# Mutating a minibinder against an SDR family oxidoreductase

The target is an oxidoreductase of the short-chain dehydrogenase/reductase (SDR) family. Its site spans an exposed β-strand, the helices on either side and nearby loops.

Target sequence: MKSSGDLTMETNVKGVFLCCKYTIPAMIASGGGSIVNISSQSGLRGVGYSVPYAVSKAGVIHMTTVAAAQYTAQGVRVNCIAPGGVDTPQMRGSTASAEVFIDRNDSHPMGRVGTADEIANLVLWLASDEASYVSGSTYNIDGGAMALAR

The starting binder has 67 residues, with three helices and one strand: MSLREQIRELIRAIMNGEPVPPEPLREHPGEKPIVIISAPYFGSLDGDDDLDEKVRANAEEVAEELR

Co-folded model of the target and the binder:
């Protein structure tokens, strides 16, 4: 039986690694492209209580730099985003109370969690030719939350 | 569907925790593809069977779509 921690590392780290390993050659063969990996604020700072999750998300961030180092010259840019809180039906459904939801908002300097569309705007820019010199980078998108933890 | 809308829809699903498989996104044929990789998809490949084989099969589908 795999523990919850073993499953987290296998899916988050090994799964992303294997996806890059097998997808990038196909992208190179088709003339290049852009990969955006989805990590988390948990991969950048020691917040939260789930050690395997946070460590696995840090692994995704570092894999981004490694893949970018290996494949950017072949026309595939590889970048990563690290979202903070995002307002989704799942987040609202799993939030224990209005008070907990307010606490999530207050942990962000902007006074709110972000929207999925705000996350998508960054992904779109990273994928676009406007970001043509960007590869190997991880962008936190968190309403300023990471600035507080310095 | 425009690339902007494709990405928005995909990111809404990903941020909502849905298992979204990697797939190439582009607005027009011949443009360089965008692939978004999200961890929840790999958890949905279920069990602790051969993750390598399942991811390889998905990557082969991506490669086929790119041709």
């Amino acid at each position: 039986m795999k523990s919850s921690g073993d499953l987290t590392m296998e899916t988050n780290v090994k799964g992303v690694f294997l996806c890059c390993k097998y997808t990038i050659p196909a992208m190179i063969a088709s003339g290049g492209g852009s990969i955006v990996n989805i990590s988390s604020q948990s991969g950048l700072r020691g917040v939260g209580y789930s050690v395997p999750y946070a460590v696995s998300k840090a692994g995704v961030i570092h894999m981004t730099t490694v893949a970018a180092a290996q494949y950017t010259a072949q026309g595939v840019r590889v970048n990563c985003i690290a979202p903070g809180g995002v307002d989704t039906p799942q987040m609202r459904g799993s939030t224990a109370s209005a008070e907990v939801f307010i606490d999530r908002n207050d942990s962000h300097p902007m006074g709110r969690v972000g929207t999925a569309d705000e996350i998508a705007n960054l992904v779109l820019w990273l994928a676009s030719d406007e970001a043509s010199y960007v590869s190997g980078s991880t962008y936190n998108i968190d309403g300023g939350a990471m600035a507080l933890a310095r | 569907m425009s690339l902007r809308e494709q990405i928005r829809e995909l990111i809404r699903a990903i941020m909502n925790g849905e298992p979204v498989p990697p797939e190439p996104l582009r607005e027009h044929p011949g443009e360089k593809p965008i692939v978004i990789i999200s961890a929840p998809y790999f958890g949905s490949l279920d069990g602790d069977d051969d993750l390598d084989e399942k991811v390889r099969a998905n990557a082969e589908e991506v490669a086929e779509e790119l041709r």

Every structure and binding outcome here comes from computation, not experiment. Each design is made from, and compared with, the best so far, called the reference. Mutations always refer to the binder.

## F42Q + R56L + V62I + L66N

Does F42Q + R56L + V62I + L66N make a weaker binder? Yes, it is predicted to be weaker. In binder helix 2, F42 covers target T11, G15, V16 and C19. In helix 3, R56 hydrogen-bonds to target Y22, and L66 rests on target A26, M27 and S30. No replacement keeps a steady contact, including at the already marginal position 62. Losing hydrophobic cover probably hurts.

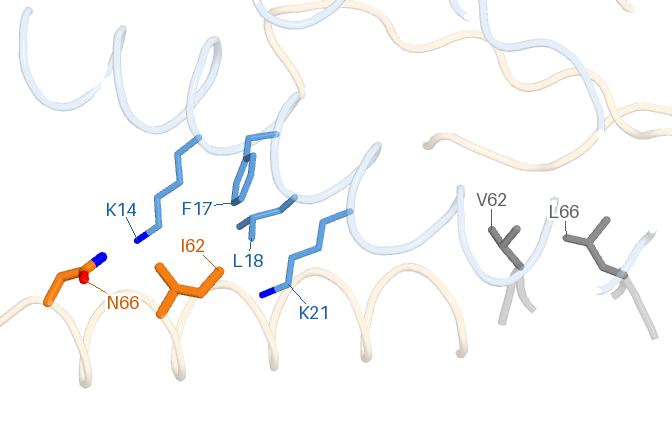
L66N and V62I near target K14, F17, L18 and K21, with the old binder overlaid on the new pose; old side chains are gray, new ones orange and target residues blue. Throughout, dashed lines are the polar contacts of just the one model drawn; a bond that most other predictions lack is treated as absent in the text.

## I34T + D52L

Does I34T + D52L make the binder stickier? No, it is modelled as about equally sticky, and the reference stays. On the binder's strand, T34 still touches target A127. In helix 3, L52 trades contact with target L18 and a hydrogen bond to Y22 for packing against target E10 and K14, perhaps an even exchange.

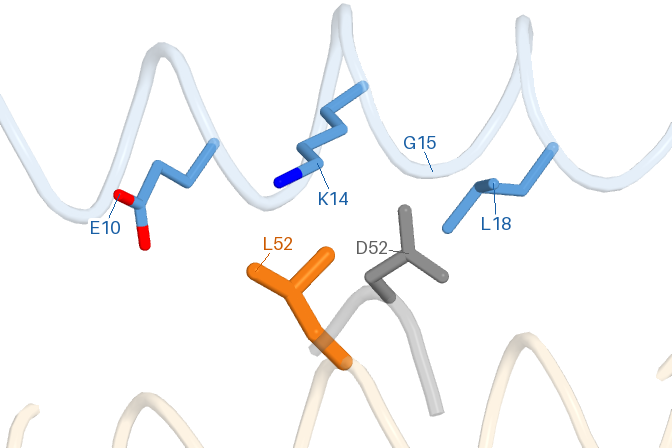
D52L near target E10, K14, G15 and L18, with the old binder overlaid on the new pose.

## R12Y + N16F + K32E + F42M

Were the binder to carry R12Y + N16F + K32E + F42M, how would it fare? Far worse, by prediction. The new aromatics in helix 1 give up R12's salt bridge to target D117 and N16's hydrogen bond to the target Q90 backbone. Loop residue E32 only grazes the target, and M42 loses the phenylalanine's packing. Any of these losses could contribute.

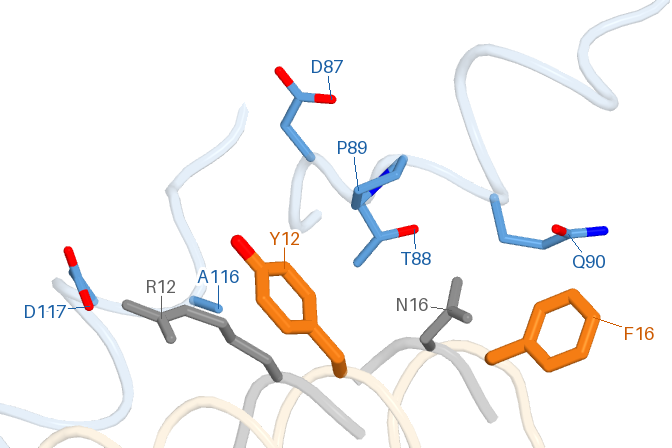
N16F and R12Y near target T88, P89, Q90, A116 and D117.

## I37V + S38N + A39L + L66Y

Does I37V + S38N + A39L + L66Y improve binding? No, predicted binding declines. On the strand, V37 keeps its backbone pairing but loses target V16 and I35. Binder N38 and L39 add contacts, and Y66 retains the leucine's partners. The shorter side chain at 37 or crowding at 39 may outweigh those additions.

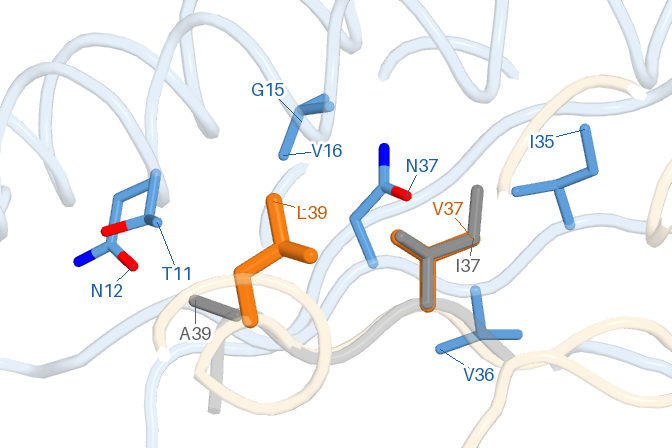
I37V and A39L near target N12, G15, V16, I35 and N37.

## I36H + I37V + F42L + D52L

Is binding lost with I36H + I37V + F42L + D52L? Yes, predicted binding falls sharply. The model cannot place this binder reliably, so its contacts offer no explanation. One suspect is polar histidine replacing the strand's I36, which lies against hydrophobic target I38 and V123.

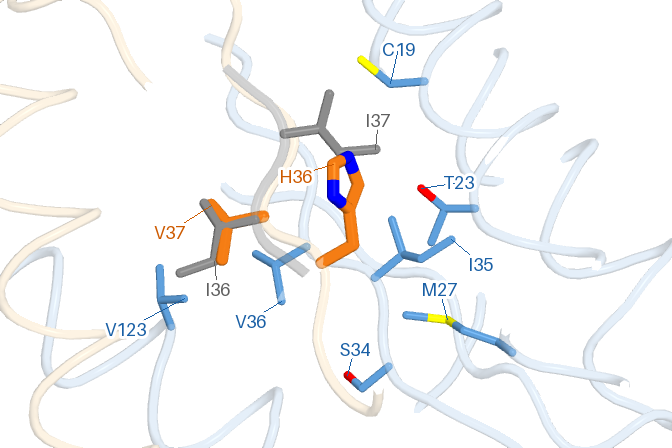
I37V and I36H near target C19, I35, V36 and V123.

## I37L + A39I + R56S + V62T

Does I37L + A39I + R56S + V62T weaken the binder? Yes, it is computed to be weaker. Binder L37 loses target V16, suggesting that shape matters as well as hydrophobicity. I39 reaches target V60, S56 drops the hydrogen bond to target Y22, and T62 stays peripheral.

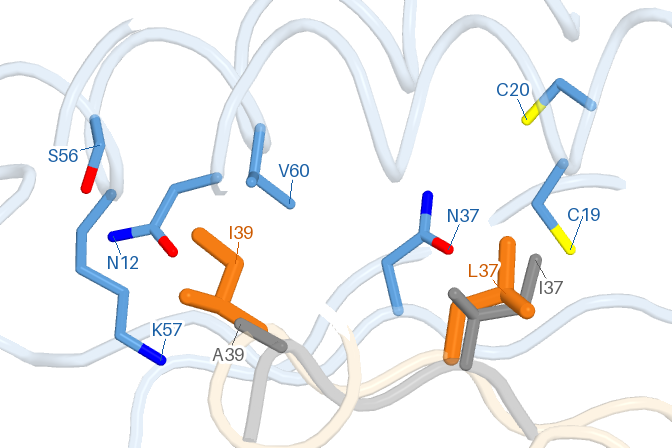
I37L and A39I near target N12, C19, N37 and V60.

## V35T + R56M

Does V35T + R56M make the binder stickier? No, less sticky in the prediction. Binder T35 keeps the strand pairing but loses target T23 and brings a hydroxyl beside nonpolar target M27, a plausible cost. M56 touches target Y22 without arginine's hydrogen bond.

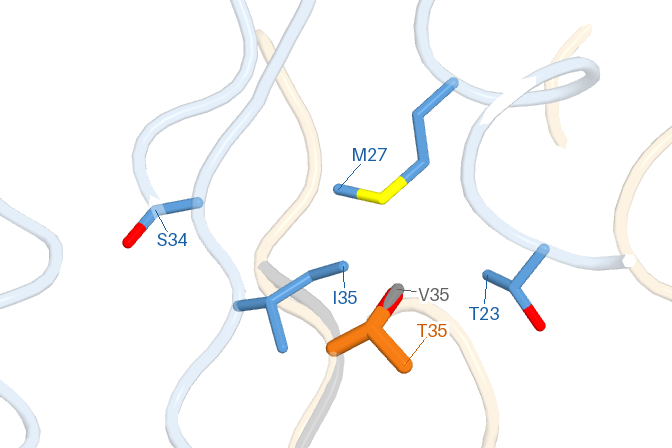
V35T near target T23, M27, S34 and I35.

## R8F + P40D

How would a binder carrying R8F + P40D fare? Likely better, by computation, and it becomes the reference. In helix 1, F8 extends the arginine's contact with target A120 to D117 and N121. In helix 2, where proline had no steady partner, D40 forms a salt bridge with target K57. Either could supply the gain.

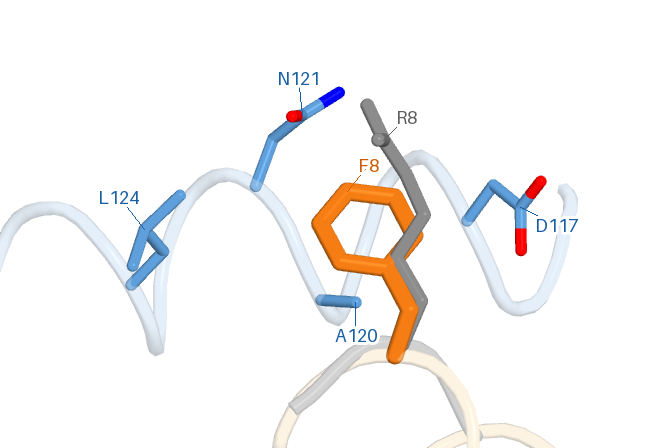
R8F near target D117, A120, N121 and L124.

## I14L + A39K

Does I14L + A39K improve on the reference? No, modelled binding declines. In helix 1, L14 loses the isoleucine's contact with target I38. Binder K39 still touches target N12, but the neighbouring D40 salt bridge disappears, possibly because the added positive charge competes with target K57.

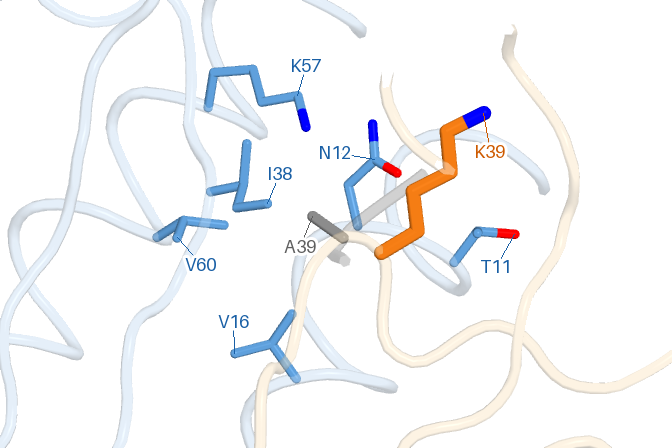
A39K near target N12, V16, K57 and V60.

## F8Y + P22N

Is binding lost with F8Y + P22N? Yes, it is expected to decline. Binder Y8 hydrogen-bonds to target N121, and loop residue N22 still touches target C19. The contacts do not explain the drop, though removing proline may loosen the loop.

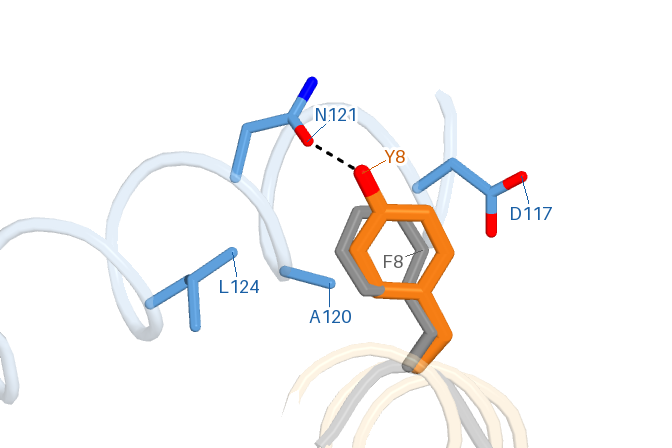
F8Y near target D117, A120, N121 and L124.

## R4V + I7Y

Does R4V + I7Y make a weaker binder? Yes, weaker by prediction. Both helix 1 positions still touch target L124, but Y7 loses target V123. The broad, polar-tipped ring may suit this aliphatic surface less well than isoleucine does.

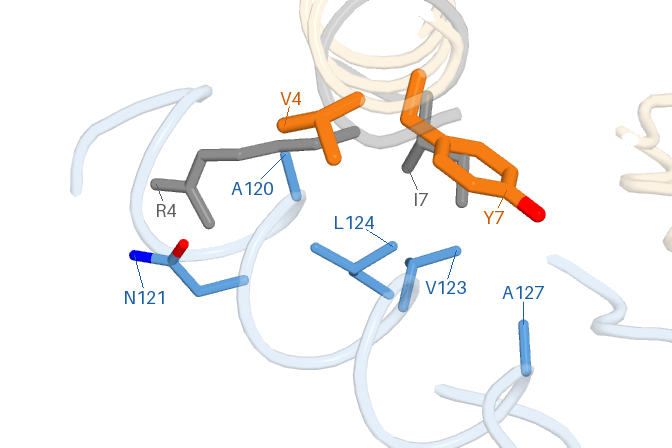
I7Y and R4V near target A120, V123 and L124.

## M15F + G17I

Does M15F + G17I make the binder stickier? No, it is computed to be less sticky. Binder F15 keeps methionine's partners, target P83, V86, A116 and I119, and loop residue I17 meets target Q90. However, binder N16 loses target T88 and its hydrogen bond to Q90, suggesting that the added bulk displaces the end of helix 1.

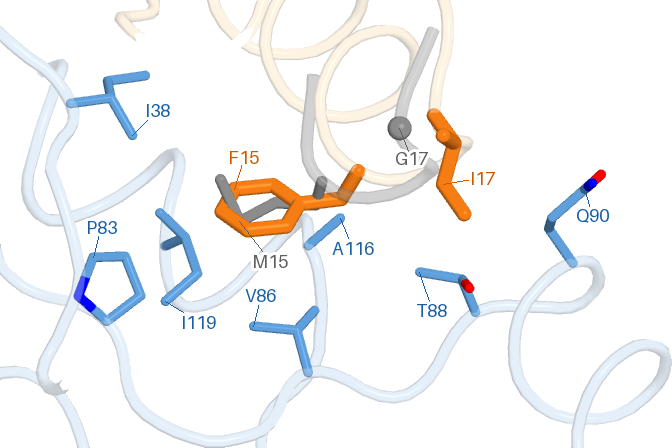
M15F and G17I near target P83, V86, Q90, A116 and I119.

## K32F + I37T

Were the binder to carry K32F + I37T, how would it compare? Likely worse, in the model. Binder F32 touches target G31 and G32, as lysine does. T37 gains a hydrogen bond to target N37 but loses target V16 and I35, probably a poor trade in a hydrophobic pocket.

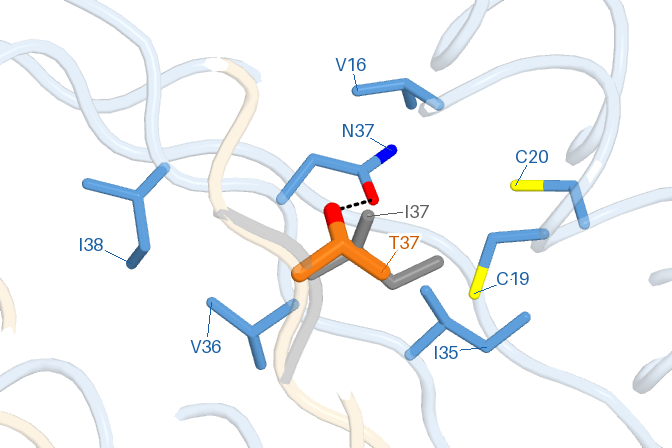
I37T near target V16, C19, I35 and N37.

## F8R + I34V

Does F8R + I34V improve binding? No, predicted binding is on a par, and the reference keeps F8. Binder R8 touches target A120 and hydrogen-bonds to N121, while V34 retains target A127. Since the ring seems dispensable, D40 may account for more of the earlier gain.

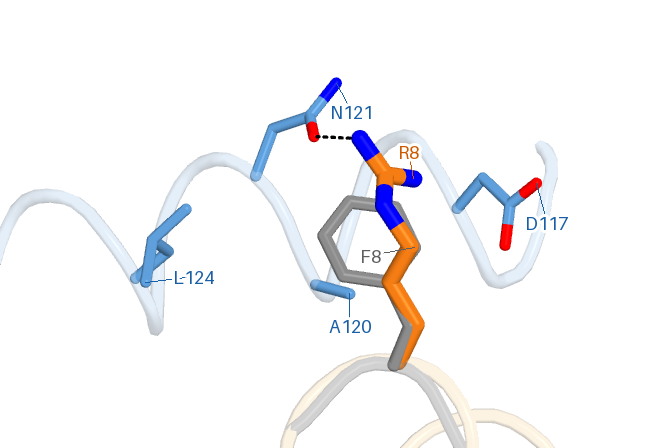
F8R near target D117, A120, N121 and L124.

## I34L + V35I

Is binding lost with I34L + V35I? No, the prediction shows a gain, and this becomes the reference. Binder L34 reaches target S34 and V36 as well as A127. I35 loses target T23 but keeps M27 and the backbone pairing. Fuller nonpolar packing along the strand plausibly helps, though neither mutation is tested alone.

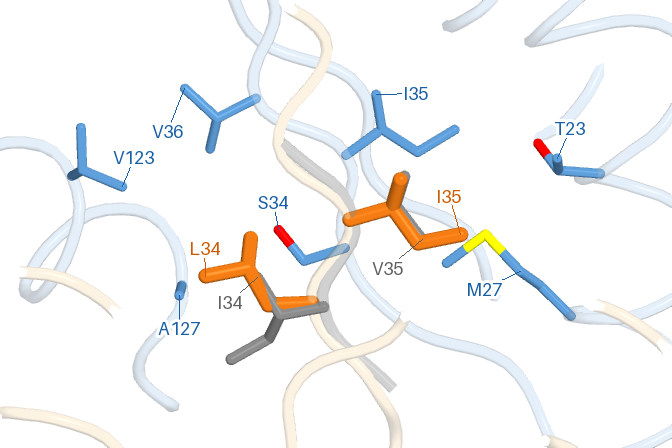
V35I and I34L near target M27, S34, V36 and A127.

## I11M + S38D + D52E + R56K

Does I11M + S38D + D52E + R56K weaken the binder? No, it is predicted to be stronger and becomes the reference. In helix 1, the longer, flexible M11 adds target I38 to I119, A120 and V123. Binder E52 exchanges a salt bridge with target K14 for a hydrogen bond to target Y22, just as K56 gives up its own bond there. Binder D38 makes little contact, while D40 gains a hydrogen bond to target Y53. No single mutation can be credited.

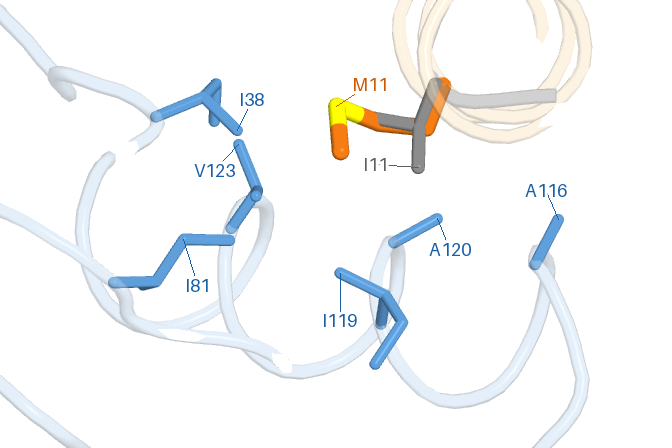
I11M near target I38, I119, A120 and V123.

## A39Q + V62Y

Does A39Q + V62Y make the binder stickier? No, less sticky as modelled. Binder Q39 hydrogen-bonds to the backbone of target N12 and S56 and presses against target V16, K57 and V60, while Y62 only brushes target T23. The added contacts do not explain the decline; crowding or the cost of burying an amide might.

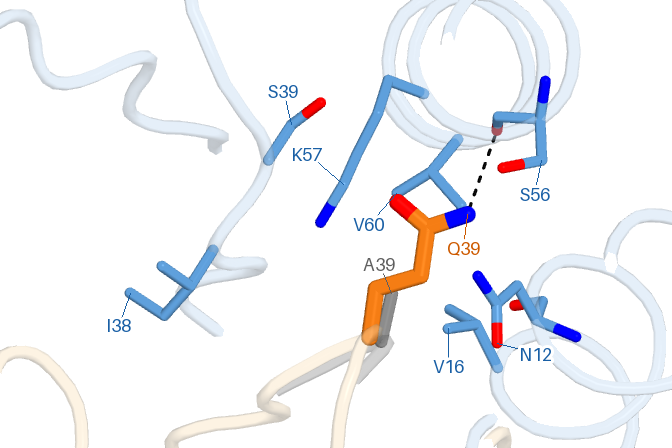
A39Q near target N12, V16, S56, K57 and V60.

## I36Y + G43P

How would the binder fare with I36Y + G43P? It is predicted to do far worse. Binder Y36 loses target I38 and V123, and M11 also loses target I38, suggesting that the ring does not fit. In helix 2, P43 removes glycine's backbone hydrogen bond to target N12; proline has no amide hydrogen to donate.

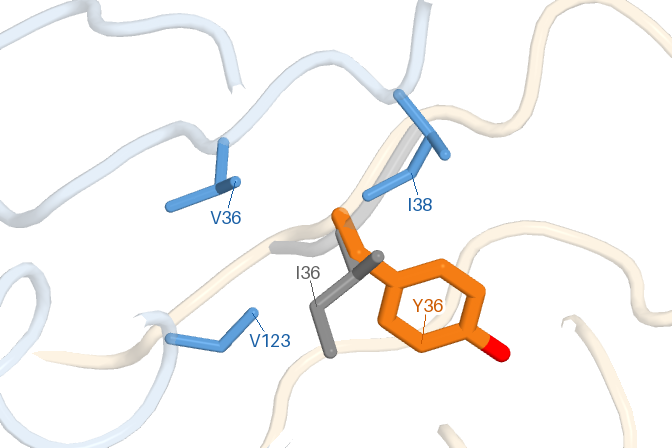
I36Y near target V36, I38 and V123.

## What the target wants

The best design carries R8F + I11M + I34L + V35I + S38D + P40D + D52E + R56K. It is predicted to bind far better than the start, with a confidently modelled interface.

Final sequence: MSLREQIFELMRAIMNGEPVPPEPLREHPGEKPLIIIDADYFGSLDGDDDLEEKVKANAEEVAEELR

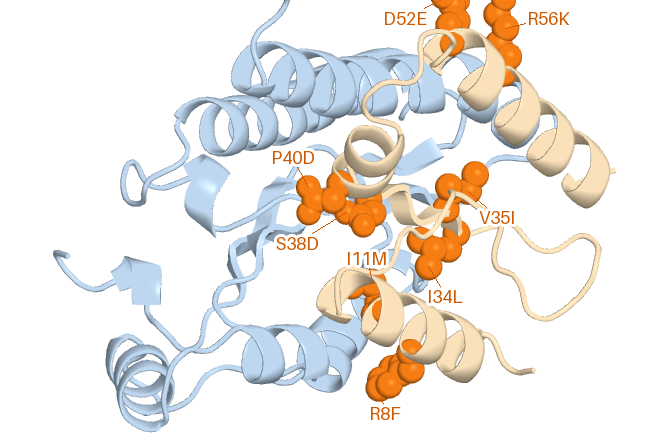
The final complex, with the target pale blue, the binder pale orange and side chains that differ from the start as orange spheres.

The predictions favor a binder strand that pairs with target S34, V36 and I38 and carries aliphatic side chains: L34, I35, I36 and I37. On one side, binder I7, M11 and M15 cover the nonpolar surface around target I119, A120 and V123. On the other, binder F42 covers target V16 and C19, while L66 covers target M27.

The favored polar pairings, binder first, are R12 with D117, N16 with Q90, D40 with K57 and Y53, the G43 backbone with N12, and E52 with Y22. Binder positions 8, 34 and 52 appear to tolerate some variety.

Because mutations come in groups, the cautions are inferences. The predictions argue against rings at binder position 36, replacing I37 or F42, enlarging A39, adding bulk at the end of helix 1 and putting proline at 43. Extra contacts alone do not ensure better predicted binding.